# Nanobody substitutions against a Sphingomonadales acyl-CoA thioesterase

An arginine on one strand of this Sphingomonadales acyl-CoA thioesterase offers a binder a positive charge, set among exposed aromatic, aliphatic and acidic side chains. The binders here are a ranked series of nanobody (VHH) variants. All structures and outcomes are model predictions, and none has been checked by experiment.

Target sequence: MTPFERKITATQDDIDELGHVNNAVWVRWIQDMATAHWTAVADPDHVDAYVWVVTRHEIDYLRAVLPGETVTGHTWVGEAPKGARFDRHVEFVGEDGKPRVRAKTTWAIIDKASGRPIRVPPDVAAPFLK

Starting nanobody: QVQLQESGGGLVQPGGSLRLSCAASGFTINKYAMYWVRQAPEKGLEWVSTILPGPGIPYYKDSVKGRFTVSRDNAKNTLYLQMNSLKPEDAAQYYCAREVNDYNADDPDAYRGQGTQVTVSS

Structure prediction before any mutation:
């Protein structure tokens, strides 16, 4: 399994009144990691056929990030799907090698044609489980 | 209870190699970020390497990148540091550490072993 990664640099628009990256911005970055990984790795036909919705975020805010700092986000899927649900991990790490934010997000797959959740098809999951 | 025990230190010449081990108990090693840190005499603790939970993405201090490799064996619950091309400035007491995700921790790297000594001498 090869983790997907992206770098993100915090800007002043990301900063709360305490002088560091807002907790809601982290939720956006977590979801952006998942979306980027899905579109980069998934079969284009699956991207056309399915959409994912978040049902649960579990987020640890471990260390603050200041304006101008760059973090590296890593995302991977560690476990097989359970019905319609697929858990995804995201880890953001500072330039000092220490984690900043860690998340586990539960995504549910929706069939676009029917508008309904379905069991995650094995061929949809397979590229993420290697 | 969390326990970490380092081993594998010793005396080597410049350019030599050592492999450090860190046996962990009381937790599952791939569920936490694990660190190697070191302390030379009259110096503070210096971060050397991180291995992240899950697939084990490694990070290294710039001065050791390309020479040191962090790894783990999940079946043995053991962390390793392969140190190649050792330099005199690498001489230190080496500790493995587990991240702490408790807001009340007095030391953010509080779970450390007793360390293992690496000596590099000509």
């Amino acid at each position: 399994m090869t983790p997907f990664e992206r770098k993100i640099t915090a800007t002043q628009d990301d900063i709360d009144e305490l002088g560091h990256v807002n907790n809601a911005v982290w939720v956006r970055w977590i979801q952006d990691m998942a979306t980027a990984h899905w579109t980069a790795v998934a079969d284009p036909d699956h991207v056309d056929a399915y959409v994912w919705v978040v049902t649960r975020h579990e987020i640890d805010y471990l260390r603050a990030v200041l304006p101008g700092e760059t973090v590296t986000g890593h995302t991977w899927v560690g476990e097989a799907p359970k019905g319609a649900r697929f858990d995804r991990h995201v880890e953001f790490v500072g330039e000092d090698g220490k984690p900043r934010v860690r998340a586990k997000t539960t995504w549910a797959i929706i069939d676009k044609a029917s508008g309904r959740p379905i069991r995650v098809p094995p061929d949809v999951a397979a590229p993420f489980l290697k | 209870q969390v326990q970490l025990q380092e081993s594998g230190g010793g005396l080597v010449q410049p350019g030599g190699s050592l492999r450090l081990s860190c046996a962990a108990s009381g937790f599952t090693i791939n569920k936490y970020a694990m660190y190697w840190v070191r302390q030379a005499p009259e110096k503070g603790l210096e971060w050397v390497s991180t291995i992240l939970p899950g697939p084990g993405i490694p990070y290294y201090k710039d001065s050791v990148k390309g020479r040191f490799t962090v790894s783990r064996d999940n079946a043995k619950n053991t962390l390793y540091l392969q140190m190649n091309s050792l330099k005199p400035e690498d001489a230190a007491q080496y500790y493995c550490a587990r991240e702490v995700n408790d807001y009340n921790a007095d030391d953010p790297d509080a779970y450390r072993g007793q360390g293992t000594q690496v000596t590099v001498s000509s």

Numbering runs sequentially along each chain, without an antibody scheme. At the start, target R102 forms a salt bridge with E99 in the binder's CDR3. CDR2 lies across target strand residues H74, W76, E91 and V93, while binder A33, Y35, W47 and T50 meet the target's D96–P99 loop. Each step alters the parent, meaning the best nanobody so far, and is compared with it.

## Step 1: Y103->W

This CDR3 substitution is predicted to be neutral. The tyrosine only grazes target Y61, and tryptophan finds no lasting partner, so the larger ring appears to add no useful surface. The starting design remains the parent.

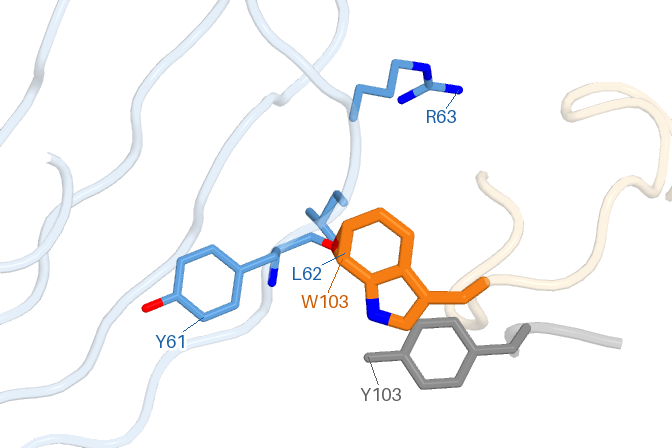
Y103->W near target Y61, L62 and R63, with the old side chain in gray, the new one in orange and target residues in blue. Only one of the repeated predictions is pictured each time, with dashes for its possible hydrogen bonds; a bond that most other predictions lack is treated as absent in the text.

## Step 2: P53->Q

With glutamine at this CDR2 position, the nanobody is predicted to bind worse. The parent's proline rests against target E91, whereas the variant cannot be placed reliably. Proline restricts the backbone, so replacing it may loosen the loop. P53 stays.

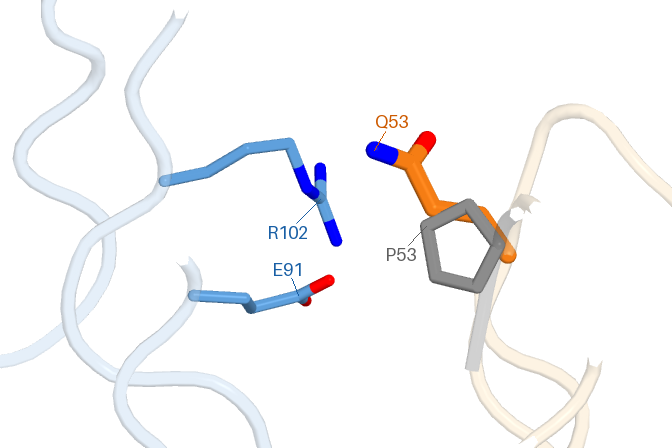
P53->Q beside target E91 and R102.

## Step 3: N101->L and D109->Y

Together, these CDR3 substitutions are predicted to boost binding. Binder N101 brushes target L62, and leucine brushes both L62 and R102. Position 109 stays in marginal contact with target K98. The clearer change is indirect: binder Y103 now settles against target L62, suggesting that CDR3 sits better on this hydrophobic residue. Neither substitution can be credited alone, and both enter the new parent.

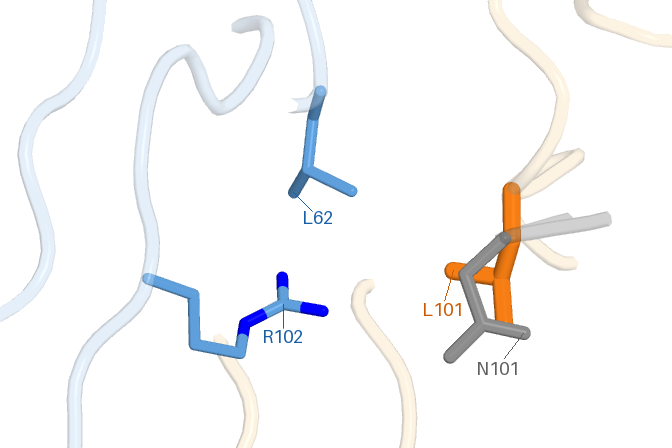
N101->L with target L62 and R102.

## Step 4: Y35->Q and P108->Y

Predicted affinity is far lower for this pair. In the parent, binder Y35 lies against target K98 and P99, and binder P108 skims target R63 and K98. The variant has no dependable placement. Glutamine may lack the flat surface that suits the target's proline, or the new tyrosine may crowd CDR3. Neither is kept.

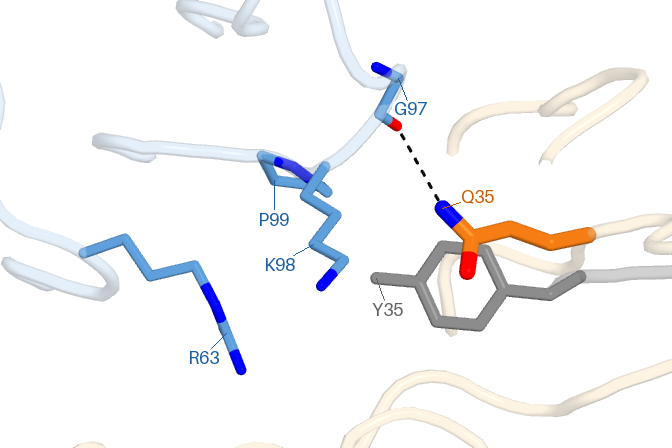
Y35->Q near target R63, G97, K98 and P99.

## Step 5: L52->W and I57->L

These CDR2 substitutions are predicted to be strongly deleterious. Binder L52 covers target E91 and V93, while binder I57 fits against target P3 and H74. The variant's contacts are uncertain. Both positions stay hydrophobic, which suggests a problem of shape: tryptophan is much larger, and leucine branches differently from isoleucine. The parent is unchanged.

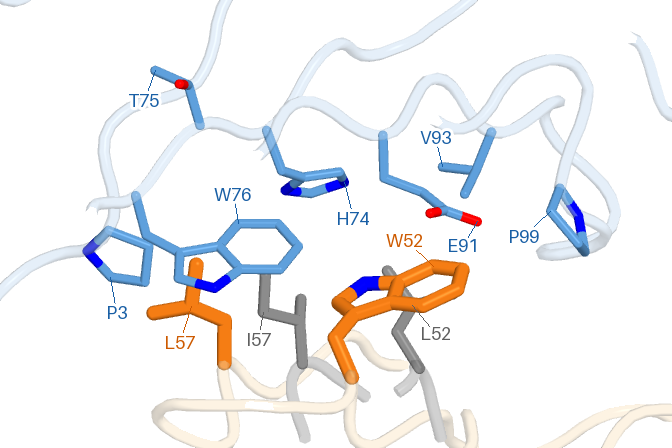
L52->W and I57->L among target residues including P3, H74, E91 and V93.

## Step 6: I57->Y and Y109->R

This variant is predicted to bind much worse. It replaces the isoleucine touching target P3 and H74 and a tyrosine at the fringe of target K98, and no trustworthy arrangement emerges. A ring may be too bulky at binder position 57, or arginine may be repelled by the lysine; this step alone cannot tell. Both are dropped.

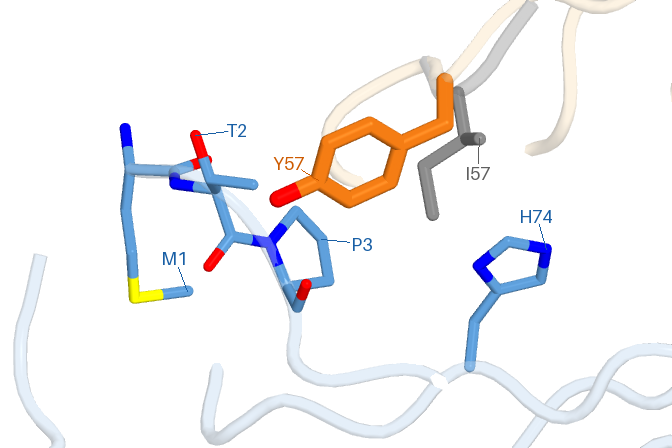
I57->Y overlaid on the parent's pose, with target M1, T2, P3 and H74.

## Step 7: I57->F and Y59->F

The two phenylalanines are predicted to diminish binding sharply. Binder Y59 hydrogen-bonds to target H74 and lies against H74, V93 and G97. Phenylalanine lacks the hydroxyl for that bond, and binder position 57 again receives a ring beside target P3. Either could explain why the variant cannot be positioned with confidence. The parent stands.

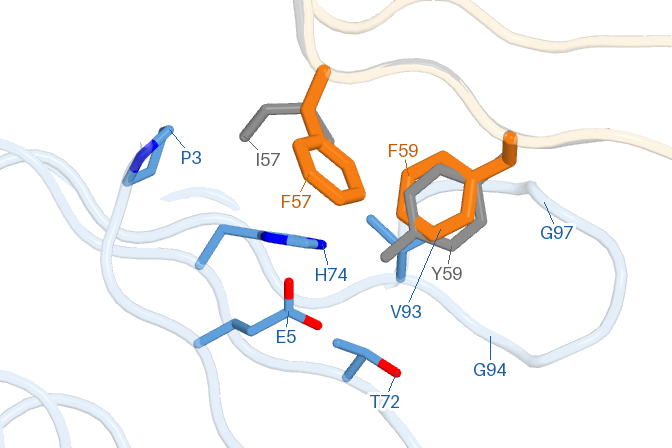
I57->F and Y59->F overlaid on the parent's pose, near target P3, T72, H74, V93 and G97.

## Step 8: Y35->N and Y59->F

Predicted affinity is much lower, and the parent is retained. The bound geometry is unresolved, but asparagine removes the ring that meets target K98 and P99, and phenylalanine removes the hydroxyl facing target H74. Each loss echoes an earlier unfavorable pair, although neither is isolated.

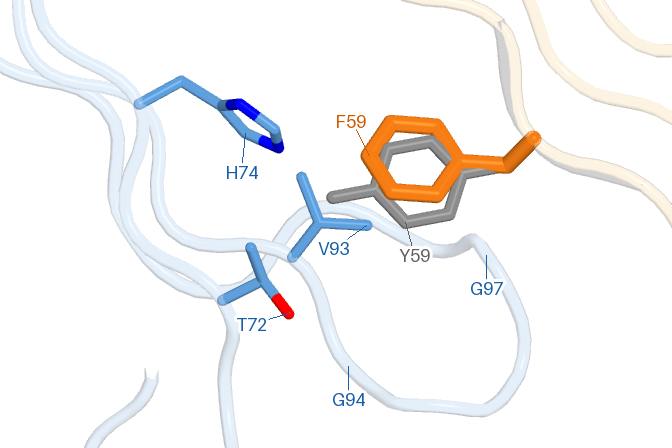
Y59->F superimposed on the parent's pose, with target T72, H74, V93, G94 and G97.

## Step 9: Y109->R

On its own, this substitution leaves predicted affinity about the same. The faint contact with target K98 disappears, while binder N104 gains a backbone hydrogen bond to target L62, with no evident net benefit. The parent keeps Y109. Since arginine is tolerated here, I57->Y becomes the likelier cause of the loss in step 6.

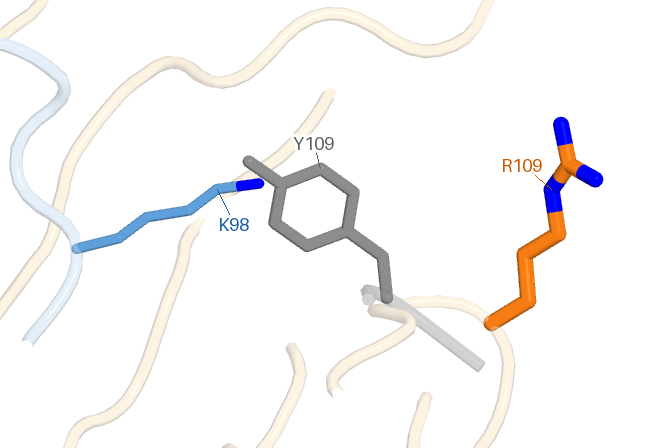
Y109->R beside target K98.

## Step 10: P55->M and Y59->H

This CDR2 pair is predicted to be beneficial. Where binder P55 contacts target W76, methionine also reaches target M1 and P3; its long, flexible chain plausibly suits this nonpolar patch. Binder H59 preserves the hydrogen bond to target H74 and the contact with V93, trading packing against H74 and G97 for T72.

Elsewhere, binder P108 and Y109 close in on target K98, and binder P53 leaves target E91. The two substitutions share the credit and carry forward in the new parent.

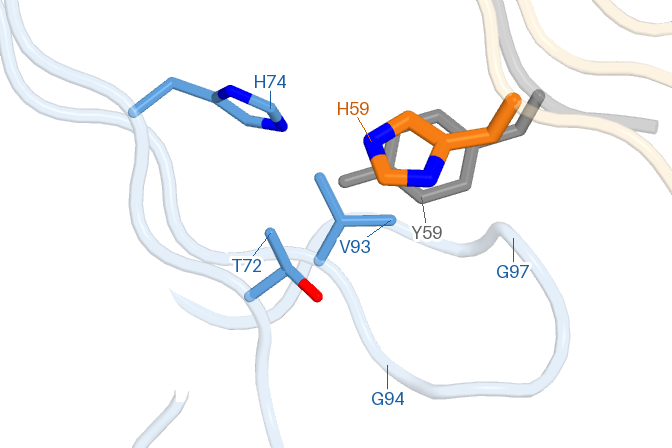
Y59->H among target T72, H74, V93, G94 and G97.

## Step 11: M55->I and H59->Y

The nanobody is predicted to bind worse with this pair. Isoleucine keeps target P3 and W76 but falls short of M1. The restored tyrosine hydrogen-bonds to target T72 instead of H74, while resting against both and V93. Binder A33 also loses target P99, and binder Y35 loses target K98. Shorter reach or a shifted fit could be responsible. M55 and H59 stay.

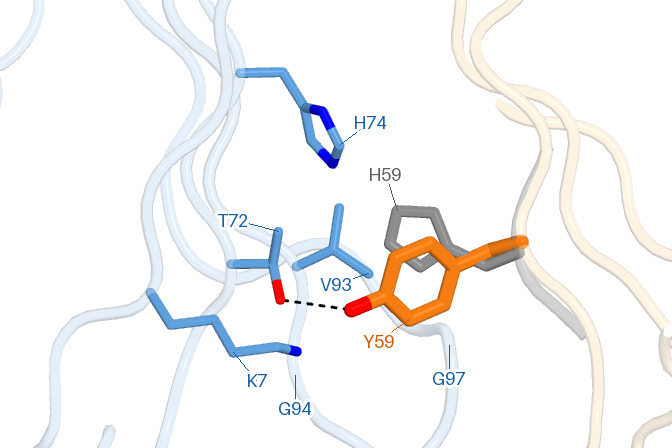
H59->Y with nearby target residues, including T72, H74 and V93.

## Step 12: E99->W and P108->I

These CDR3 substitutions are predicted to diminish binding greatly. Tryptophan cannot reproduce binder E99's salt bridge with target R102, and isoleucine replaces a proline now nestled against target K98. The variant gives no reliable complex. Losing the charge pair is a plausible cause, though the proline may matter too. The parent is kept.

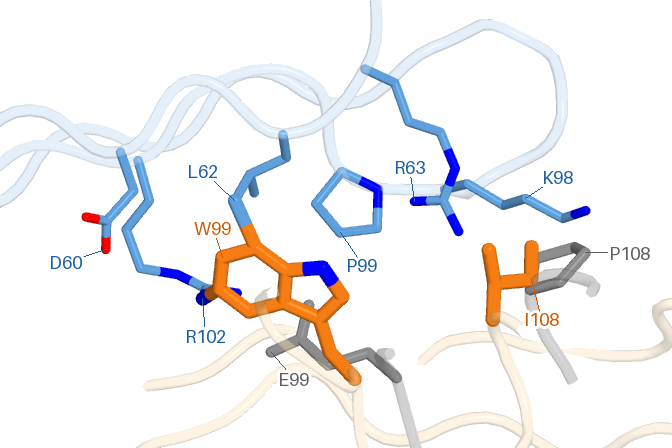
E99->W and P108->I near target L62, R63, K98 and R102.

## Step 13: N30->S and M55->E

Predicted affinity is far lower, so neither substitution is adopted. Binder N30 has no persistent target contact, whereas binder M55 lies on target M1, P3 and W76. Where the new side chains sit is unclear. The cost of burying a charge on that nonpolar patch is the likelier explanation, but an effect of serine on CDR1 cannot be excluded.

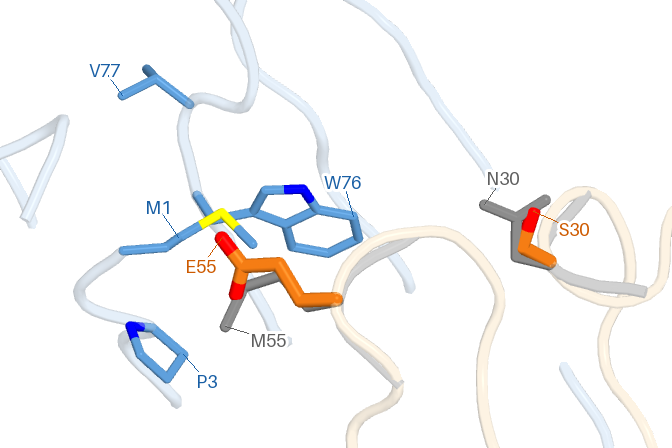
N30->S and M55->E overlaid on the parent's pose, with target M1, P3, W76 and V77.

## Step 14: M55->L and H59->T

This combination is predicted to be highly deleterious. With no credible placement for the variant, the reasons are inferred from the parent. Leucine is nonpolar but may not span target M1, P3 and W76 as methionine does, and threonine is probably too short to hydrogen-bond with target H74. The parent again stands.

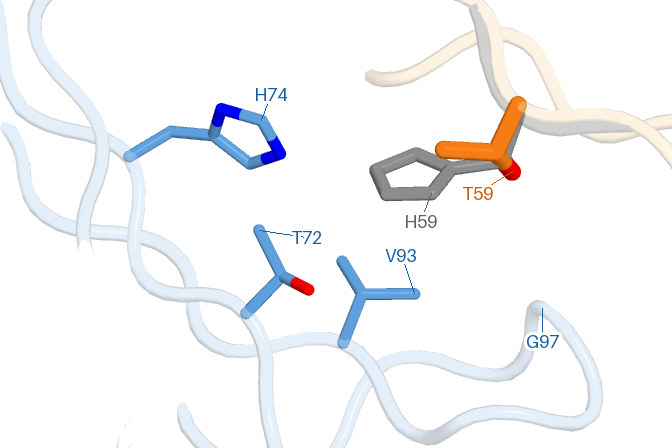
H59->T superimposed on the parent's pose, beside target T72, H74, V93 and G97.

## Step 15: Y35->H and L52->D

The variant is predicted to bind far worse and is set aside. Histidine offers target K98 and P99 a smaller, more polar ring. Aspartate puts a negative charge where leucine meets target V93 and the acidic E91. Lost packing and repulsion are both plausible, but the variant's structure is too uncertain to show either.

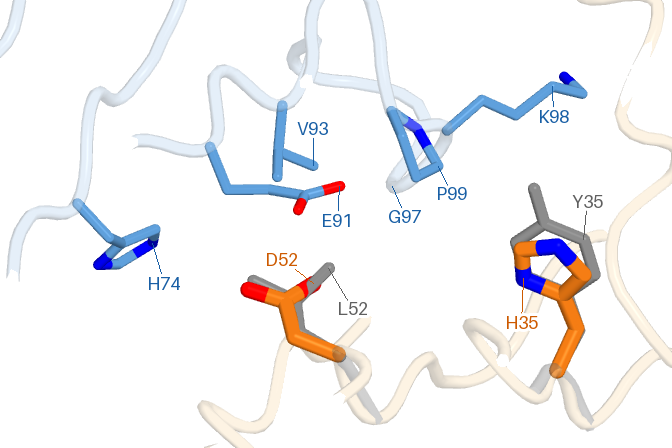
Y35->H and L52->D near target E91, V93, K98 and P99.

## Step 16: D102->E

Lengthening this CDR3 side chain is predicted to boost binding greatly. Binder D102 has no stable contact, and glutamate only grazes target L62, so its own contacts do not explain the gain. Its neighbors change more: binder N104 now hydrogen-bonds with the backbones of target L62 and A64, and the backbone of binder A105 bonds to target R63. Binder Y109 loses its packing against target K98. The extra methylene may let CDR3 align with the target loop, and the substitution is kept.

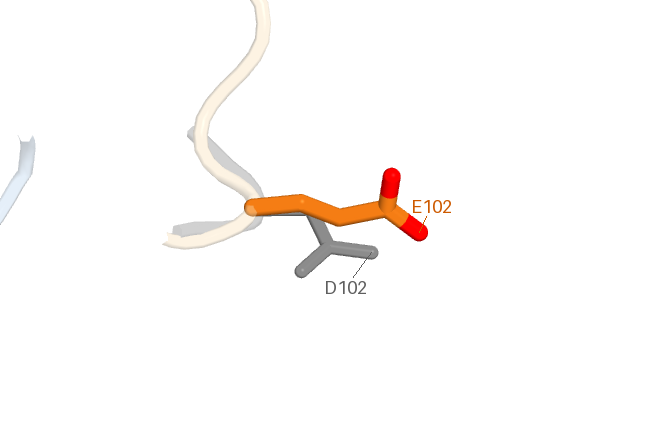
D102->E, with no target residue close enough to be drawn.

## The resulting design

The step 16 variant ranks best overall and is predicted to bind far better than the start, with a confidently modelled interface. It carries P55->M, Y59->H, N101->L, D102->E and D109->Y.

Final nanobody: QVQLQESGGGLVQPGGSLRLSCAASGFTINKYAMYWVRQAPEKGLEWVSTILPGMGIPHYKDSVKGRFTVSRDNAKNTLYLQMNSLKPEDAAQYYCAREVLEYNADDPYAYRGQGTQVTVSS

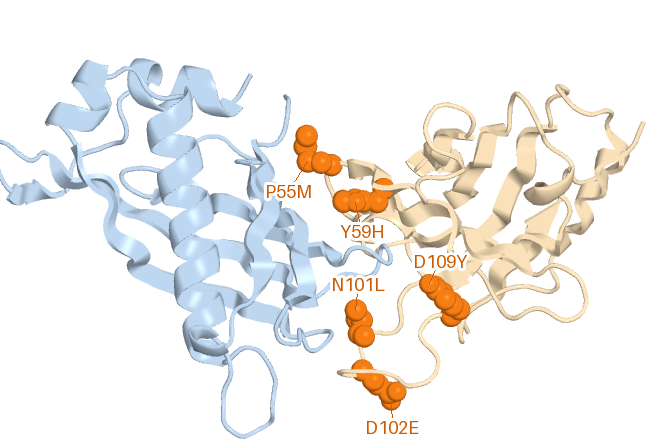
The whole final complex, with the target in pale blue, the binder in pale orange and side chains that differ from the start as orange spheres.

## What this target wants from a binder

In CDR2, the predictions favor closely fitted nonpolar side chains: leucine at 52 over target E91 and V93, isoleucine at 57 against target P3 and H74, and methionine at 55 spanning target M1, P3 and W76. They also favor proline at 53 and, at 59, a ring that hydrogen-bonds to target H74, with histidine preferred in combination with binder M55.

Elsewhere, the favored designs keep binder Y35 against target K98 and P99, and an acidic residue at 99 opposite target R102. Binder A33, W47 and T50 also hold the target's D96–P99 loop but are never varied. In CDR3, glutamate at 102 is favored, apparently because it helps binder residues 103–105 engage target Y61–A64. Binder position 109 tolerates either tyrosine or arginine.

The predictions disfavor large rings at binder 52, 57 or 99, acids at 52 or 55, smaller polar residues at 35, and phenylalanine or threonine at 59. These warnings come from paired substitutions, so each is less certain than the outcome of its pair.